# A nanobody against a DUF3892 domain-containing protein

The starting design is a 121-residue nanobody that sits across a helix of its target, a DUF3892 domain-containing protein from Micrococcales. All structures and binding outcomes here come from computation rather than measurement.

Target sequence: MGTKMSIEITHVRYGSTRKTEDEIVRYKWHSNETSESGENDKSSLVAWVEDDGKAYVGSGSGRSQVGVVKPSNAQAYLRTYADGQWNNNLLSLPTF

Starting binder: EVQLVESGGGVVQPGGSLRLSCAASGFTFSKYVMYWYRQAAGIERELIASITPRGSTDYVKSVKGRFTISRDNSENTMYLQMNSLRAEDTGLYYCATQDARRLGPLARMHWGQGTLVTVSS

In silico complex, binder last:
């Protein structure tokens, strides 16, 4: 298996009092393949996902994948999706 | 060796503009996230703007609408256009970078030396 590491996002930090996906500024994660864990700012994680990094919320068959949303007049942000549909599973994670 | 060299800092009146540059060498610029941080005296460094390899940008609220980050991959240079400057924008401005292809402990942040911006009447 020569694929890029996959991660599960476990915690989020908001940059304001609004709890929306576009207000998340930092993420905690752990690797699905190794004992590594860490935290990353929005921009580095957006860039990693743009470079085909695989990130998820949840585990197993019920997990949602993380993608990049690029609104036409706003900054890019991360959001989960499953079965071709955006959802809000990042917003259910604990904060740190 | 990763090298980042900031330039364009100086003294400006409130309401004025400055354009900062960050010349980069020693790495594949197009594969790295680029950042501007600033540090006022006695305060921790704060991230103010970032731009990914694909051009996705982000800004802290205090500069959004006034500052514009950009990059030129053919010139290995990142820029910060700063408009409508305020006294609270005074500080040392750092260019920083990390490999967009890596996360966590494997992704080392590299820093420039900083360029000083002073906004004073």
């Amino acid at each position: 298996m020569g694929t890029k590491m996959s991660i599960e996002i476990t915690h989020v930090r908001y940059g304001s009092t609004r709890k929306t996906e576009d207000e998340i500024v930092r993420y905690k994660w752990h690797s699905n393949e190794t004992s590594e864990s860490g935290e990353n700012d929005k921009s580095s994680l957006v860039a990693w996902v743009e470079d085909d990094g695989k990130a998820y919320v949840g585990s197993g068959s019920g997990r949602s994948q993380v993608g990049v949303v690029k609104p036409s007049n706003a900054q890019a942000y991360l959001r989960t999706y499953a079965d071709g549909q955006w959802n809000n599973n990042l917003l259910s994670l604990p904060t740190f | 060796e990763v090298q980042l060299v900031e330039s364009g800092g100086g003294v400006v009146q409130p309401g004025g503009s400055l354009r900062l540059s960050c010349a980069a060498s020693g790495f594949t610029f197009s594969k790295y996230v680029m950042y501007w941080y600033r540090q006022a005296a006695g305060i921790e460094r704060e991230l103010i703007a970032s731009i990914t390899p694909r051009g996705s940008t982000d800004y802290v609220k205090s500069v959004k609408g006034r500052f514009t980050i950009s990059r030129d991959n053919s010139e290995n240079t990142m820029y910060l256009q700063m408009n409508s400057l305020r006294a609270e924008d005074t500080g040392l401005y750092y260019c920083a970078t990390q490999d967009a292809r890596r996360l966590g402990p494997l992704a080392r942040m590299h820093w420039g030396q900083g360029t000083l911006v002073t906004v004073s009447s």

Numbering is sequential along each chain and follows no antibody scheme. Residues belong to the binder unless marked as the target's.

In CDR1, V33 rests against target S43, and Y35 hydrogen-bonds to target D41. CDR2 follows the helix: S50 bonds to target S43, while T52, R54 and S56 gather around target E50. D58 forms a salt bridge with target K42, and framework K61 forms one with target E23. From CDR3, L103 reaches into a hydrophobic pocket lined by target I7, W29, L45 and W48.

## The CDR2 and CDR3 contacts

The predicted effect of S50T+Y59L is much weaker binding. In the starting design, S50 hydrogen-bonds to target S43 and Y59 grazes target Q75, but the mutant has no reliable placement. Threonine keeps the hydroxyl and adds a methyl group that may crowd the helix, although either replacement could be responsible. The start remains the working design, the best so far and the parent of each new mutant.

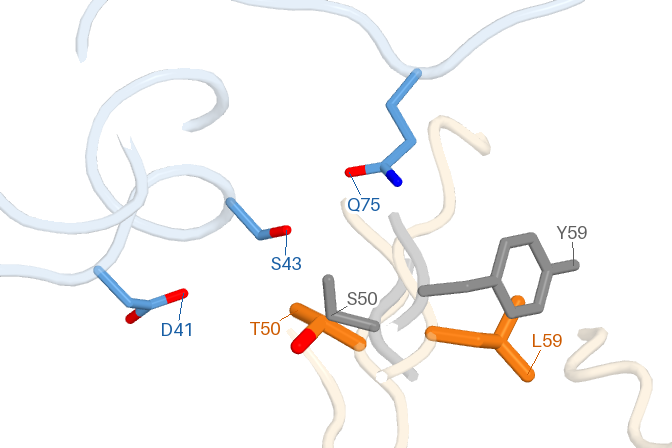
S50T+Y59L is shown near target D41, S43 and Q75, with old side chains gray, new ones orange and target residues blue. Only one of the repeated predictions is pictured each time, with dashes for its possible hydrogen bonds; a bond that most other predictions lack is treated as absent in the text.

R54S+Q98L+L103I leaves the predicted hold on the target far looser. Beforehand, R54 bonds to the backbone of target E50, Q98 skims target D41 and S44, and L103 occupies the pocket. The new contacts are too uncertain to read. Serine may lack the reach of arginine, and isoleucine, which branches closer to the backbone than leucine, may fit the pocket poorly.

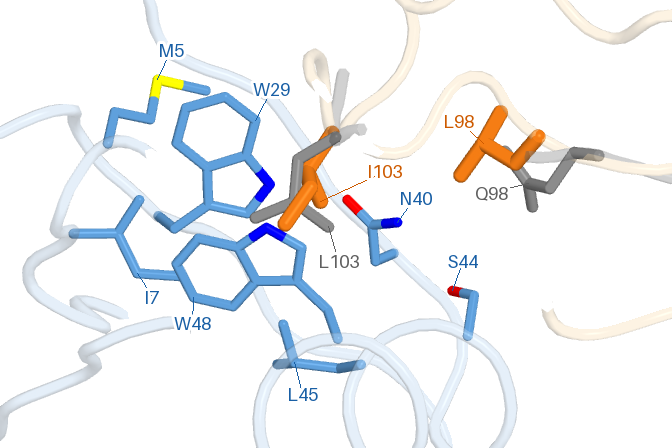
L103I and Q98L appear with target I7, W29, S44, L45 and W48.

Introduced into the working design, S56F+R102Y+L103S produces a large loss in modelled binding. S56 had bonded to target E50, and R102 had brushed target W48 beside the L103 pocket. No dependable arrangement emerges for the mutant. Removing a hydrogen-bonding hydroxyl at 56 and offering a small polar residue to a hydrophobic pocket are both plausible costs.

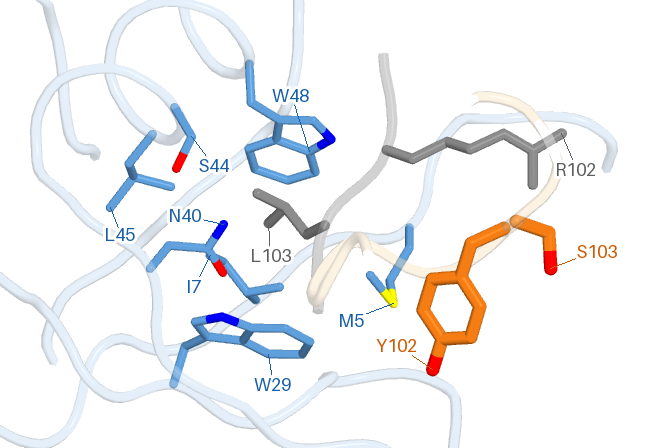
L103S and R102Y are laid onto the earlier design's pose near target I7, W29, L45 and W48.

## Position 54 and target E50

For R54K+A107G, the prediction is weakened binding. Lysine lies against target E50 and bonds to its backbone just as arginine does, and position 107 has no lasting contact before or after. The contacts do not explain the loss, though glycine may make CDR3 too flexible.

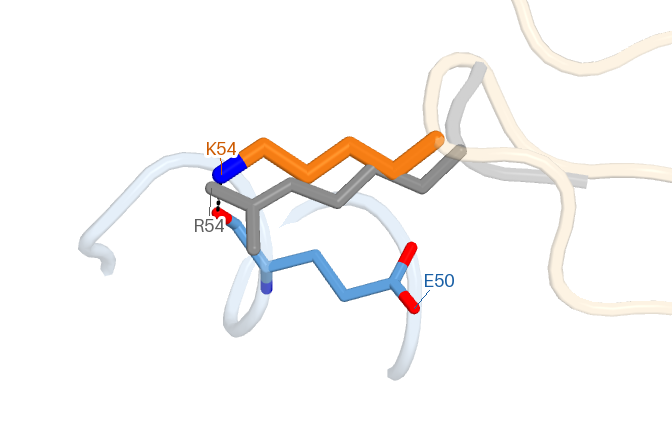
R54K is shown beside target E50.

R54K+R102K is predicted to bind better than the working design, and takes its place. K54 preserves the contacts with target E50, and K102 touches target W48 as lightly as R102 did. The gains appear elsewhere: Y35 now leans on target S43, and Q98 hydrogen-bonds to target S44. R54K occurs in both this mutant and the previous one, so their difference points to the partner replacements and leaves its own effect unknown.

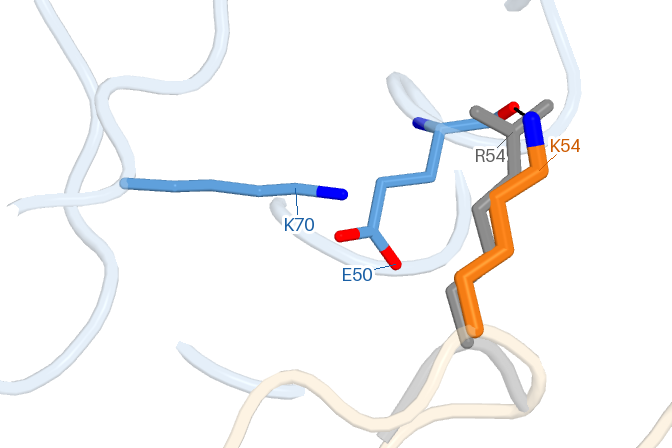
R54K is shown with target E50 and K70.

## Along CDR3

With A107G+R108G, binding is expected to become much weaker. Neither original residue holds the target steadily, yet the mutant cannot be placed with confidence. Adjacent glycines allow many backbone conformations, which may make it costlier to hold the loop in its binding shape.

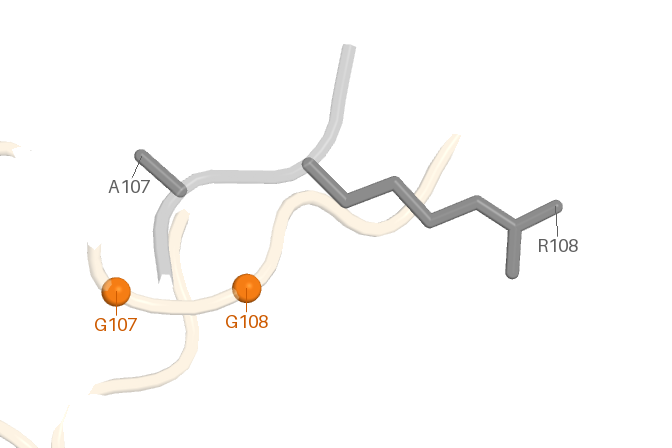
A107G+R108G is shown, with no target residue close enough to draw.

R101N+L106W leaves the modelled grip far looser. R101 bonds to target K4 through its own backbone, and N101 both bonds to and lies against that residue. W106 turns a glancing contact with target E36 into a hydrogen bond, while Y35 loses its packing against target S43. The added contacts make so large a loss hard to explain, but they may come at the expense of the fit on the helix.

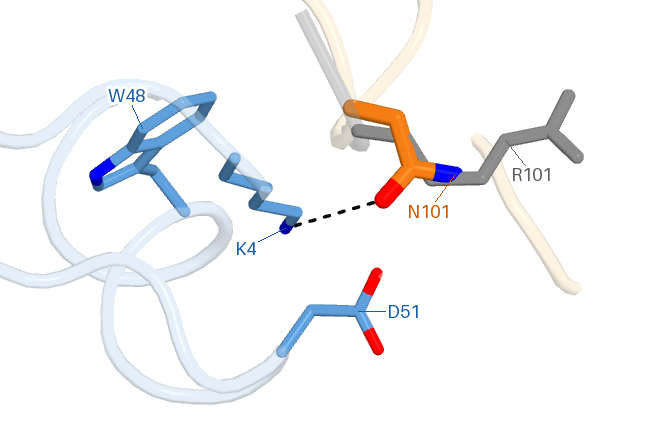
R101N appears with target K4, W48 and D51.

Placed in the working design, Q98R+A100P produces a large predicted loss in binding. Q98 had bonded to target S44, and A100 had just reached target A47, W48 and D51. The mutant's position is unresolved. Arginine may be too bulky at 98, or proline may force an unsuitable bend in the loop.

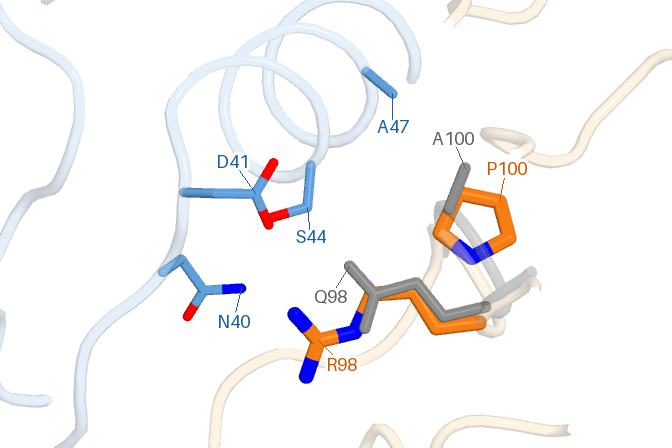
Q98R+A100P is shown near target N40, D41, S44 and A47.

For K102P+A107G, computed binding is greatly weakened. K102 only grazes target W48 and A107 has no stable partner, so there is little direct contact to lose, yet no trustworthy complex results. Proline restricts the backbone and glycine frees it, and either could disturb how the loop presents L103.

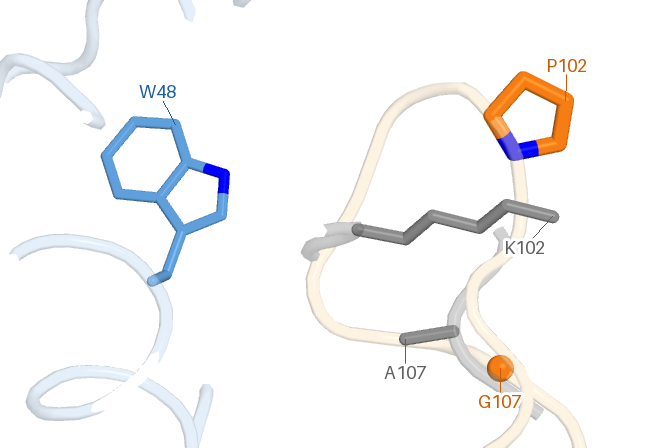
K102P+A107G is laid onto the earlier design's pose beside target W48.

Q98L+A107P+R108I is expected to bind far worse than the working design. Leucine cannot make the side-chain hydrogen bond of Q98 and merely skims target D41 and S44. Positions 107 and 108 still lack steady contacts. Elsewhere, D58 stops packing against target K42, and G104 loses a backbone hydrogen bond to target N40. A nonpolar residue probably suits the polar surface facing 98 poorly, though altered loop shape may also contribute.

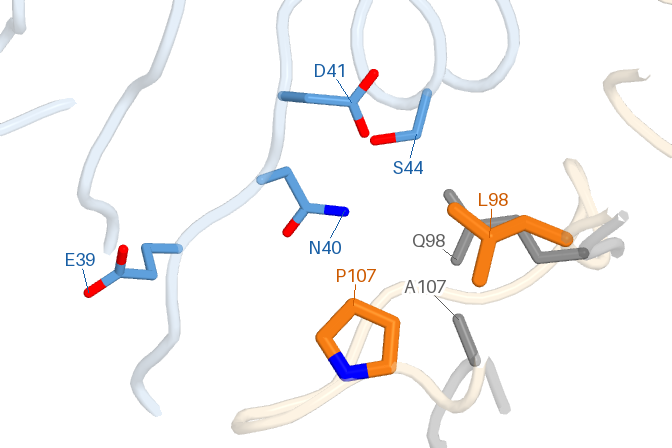
Q98L and A107P appear with target E39, N40, D41 and S44.

## Position 98 and the end of CDR2

The predicted effect of T57I+Q98K+R108K is stronger binding, and this mutant becomes the working design. K98 trades the hydrogen bond to target S44 for a salt bridge with target D41, while still lying against that serine. Position 57 stays in light contact with target Q75 and A76, and 108 still has no steady partner. V33 regains its packing against target S43, while L103 loses that against target L45. The new charge pair is the most plausible source of the gain, but no mutant isolates it.

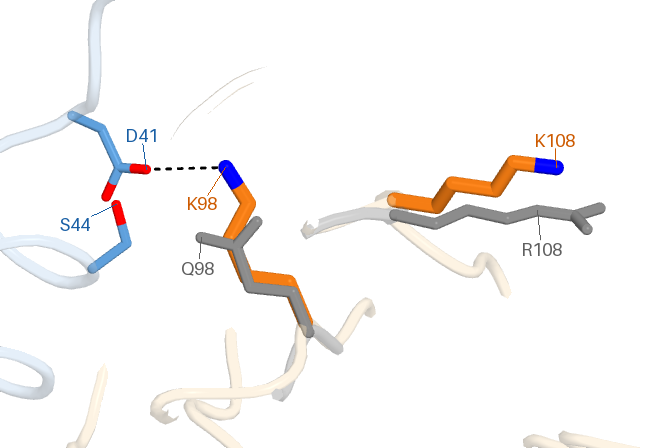
Q98K and R108K are shown with target D41 and S44.

Y59H+L106D leaves the predicted hold tighter, and both replacements join the working design. By this stage Y59 rests against target Q75 and makes a backbone hydrogen bond to it, of which H59 keeps only the packing. D106 gives up the faint contact of leucine with target E36, and D58 loses its hydrogen bond to target Q75. These contacts do not account for the improvement. Aspartate may simply suit a position with little to pack against.

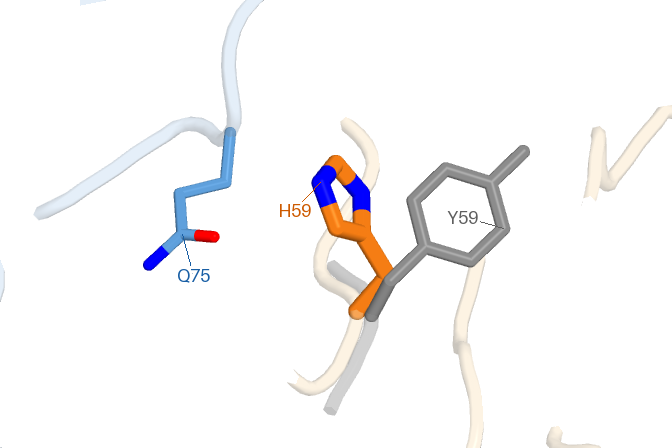
Y59H is shown beside target Q75.

## The hydrophobic pocket and the neighboring helix

Introduced into the working design, S50L+D58N+L103F produces a large loss in computed binding. The replacements remove the hydroxyl that bonds to target S43, neutralize the partner of target K42, and enlarge the residue lying against target I7, W29 and W48. Any of these could be costly, and without a reliable structure the new contacts are unknown.

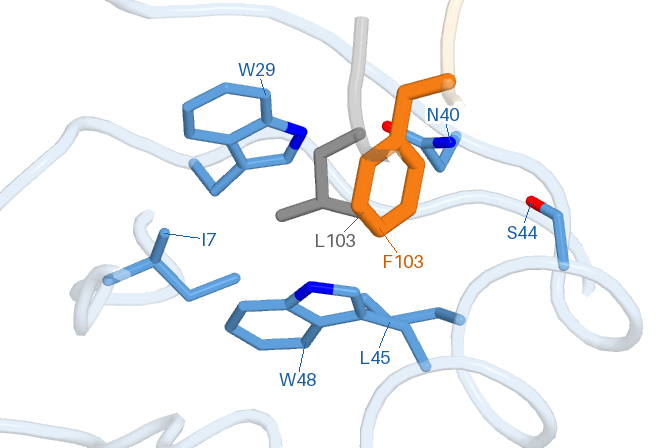
L103F appears among target I7, W29, L45 and W48.

For K98D+L103E, the prediction is greatly weakened binding. The mutant has no convincing placement, but the old contacts suggest why. Aspartate puts a negative charge where lysine had paired with the negative target D41. Glutamate would have to shed its surrounding water to take the place of leucine among target I7, W29 and W48.

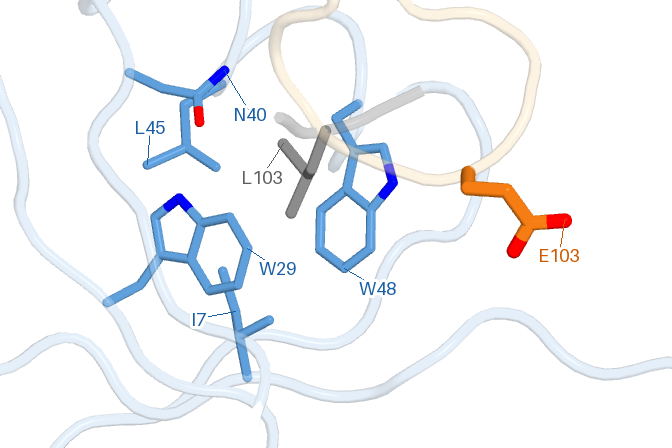
L103E is laid onto the earlier design's pose among target I7, W29, L45 and W48.

Y35A+H59R is predicted to bind far worse than the working design. Y35 bonds to target D41 and lies against target D41 and S43, whereas alanine holds neither. R59 exchanges packing against target Q75 for a backbone hydrogen bond. V33 and S50 lose their contacts with target S43, and D58 its packing against target K42. New contacts from K98 to target S44 and from L103 to target N40 do not compensate. The spread of the losses suggests that the tyrosine helps seat the helix, though H59R may share the blame.

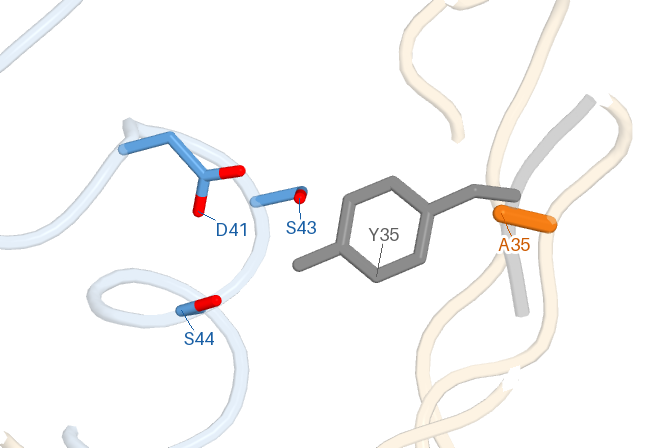
Y35A is shown with target D41, S43 and S44.

With S56V+L103F, binding is expected to become much weaker. V56 rests against target V46 instead of bonding to target E50. F103 keeps the partners of leucine and adds target M5, N40 and L45, while D58 and K64 pick up contacts with target Q75. However, Y35 loses its packing against target S43, and I57 loses a backbone-to-backbone hydrogen bond that the working design makes with target A76. The larger ring may shift the binder even as it touches more residues, or the missing hydroxyl may be the main cost.

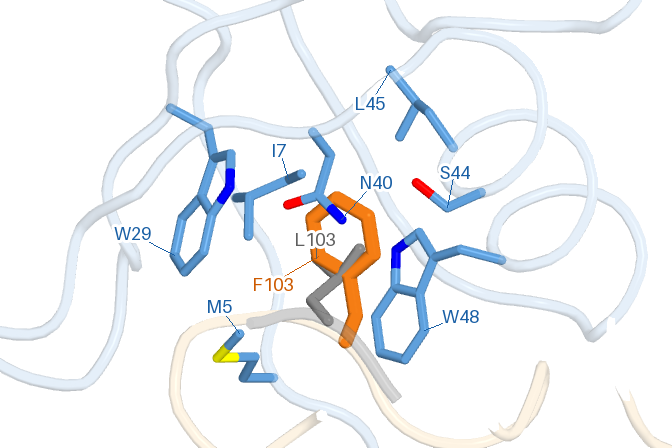
L103F is shown with target M5, I7, W29, N40, L45 and W48.

K98R+L103V leaves the modelled hold far looser. R98 retains both the salt bridge with target D41 and the packing against target S44. The shorter V103 reaches target W29 and W48 but no longer target I7. I57 again loses its bond to target A76, while D58 gains one to target Q75. An underfilled pocket is a reasonable inference, but arginine at 98 appears in two mutants with large predicted losses and cannot be cleared.

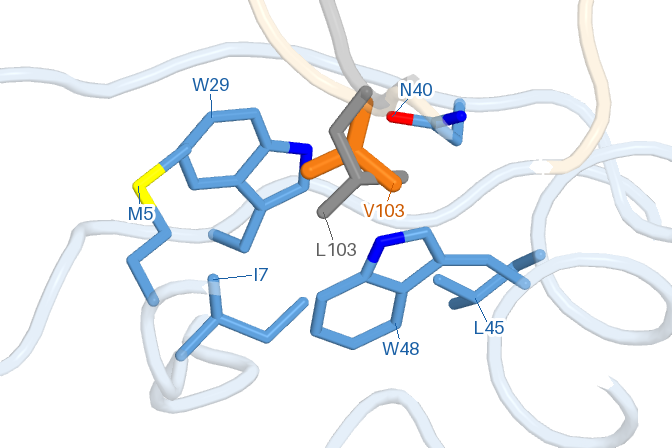
L103V appears among target I7, W29, L45 and W48.

## The whole interface

The best design overall carries R54K+T57I+Y59H+Q98K+R102K+L106D+R108K. It is predicted to bind far better than the start, and its interface is modelled with confidence.

Final binder: EVQLVESGGGVVQPGGSLRLSCAASGFTFSKYVMYWYRQAAGIERELIASITPKGSIDHVKSVKGRFTISRDNSENTMYLQMNSLRAEDTGLYYCATKDARKLGPDAKMHWGQGTLVTVSS

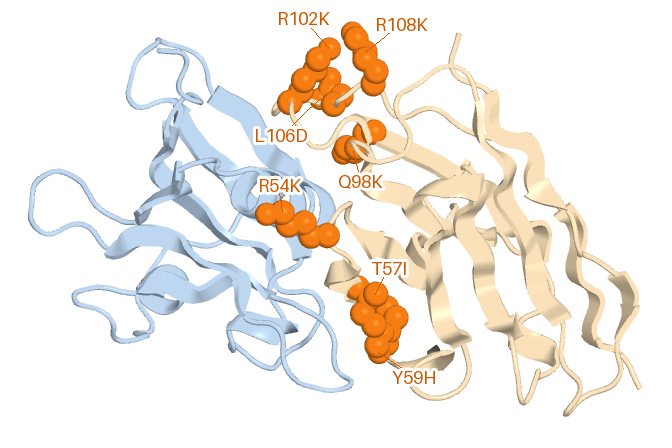
The final complex is shown with the target pale blue, the binder pale orange and side chains that differ from the start as orange spheres.

The predictions favor a binder that matches the polar surface of the target helix. Y35 supplies an aromatic ring and a hydrogen bond at target D41, where K98 adds a positive charge. V33 and the small hydroxyl side chain of S50 meet target S43, while the hydroxyls of T52 and S56 and the long, basic K54 surround target E50. Acidic D58 and basic K61 complement target K42 and E23. At the edges, I57, H59 and R101 contact target A76, Q75 and K4, respectively.

For the pocket formed by target I7, W29 and W48, the predictions favor leucine at 103. Every mutant with a smaller, larger, differently branched or charged residue there fares far worse, although each also carries other replacements. With the same caution, the predictions argue against trimming Y35, adding bulk at 50 or 56, placing an acidic or nonpolar residue at 98, and introducing glycine or proline into CDR3, even at positions that make no steady contact with the target.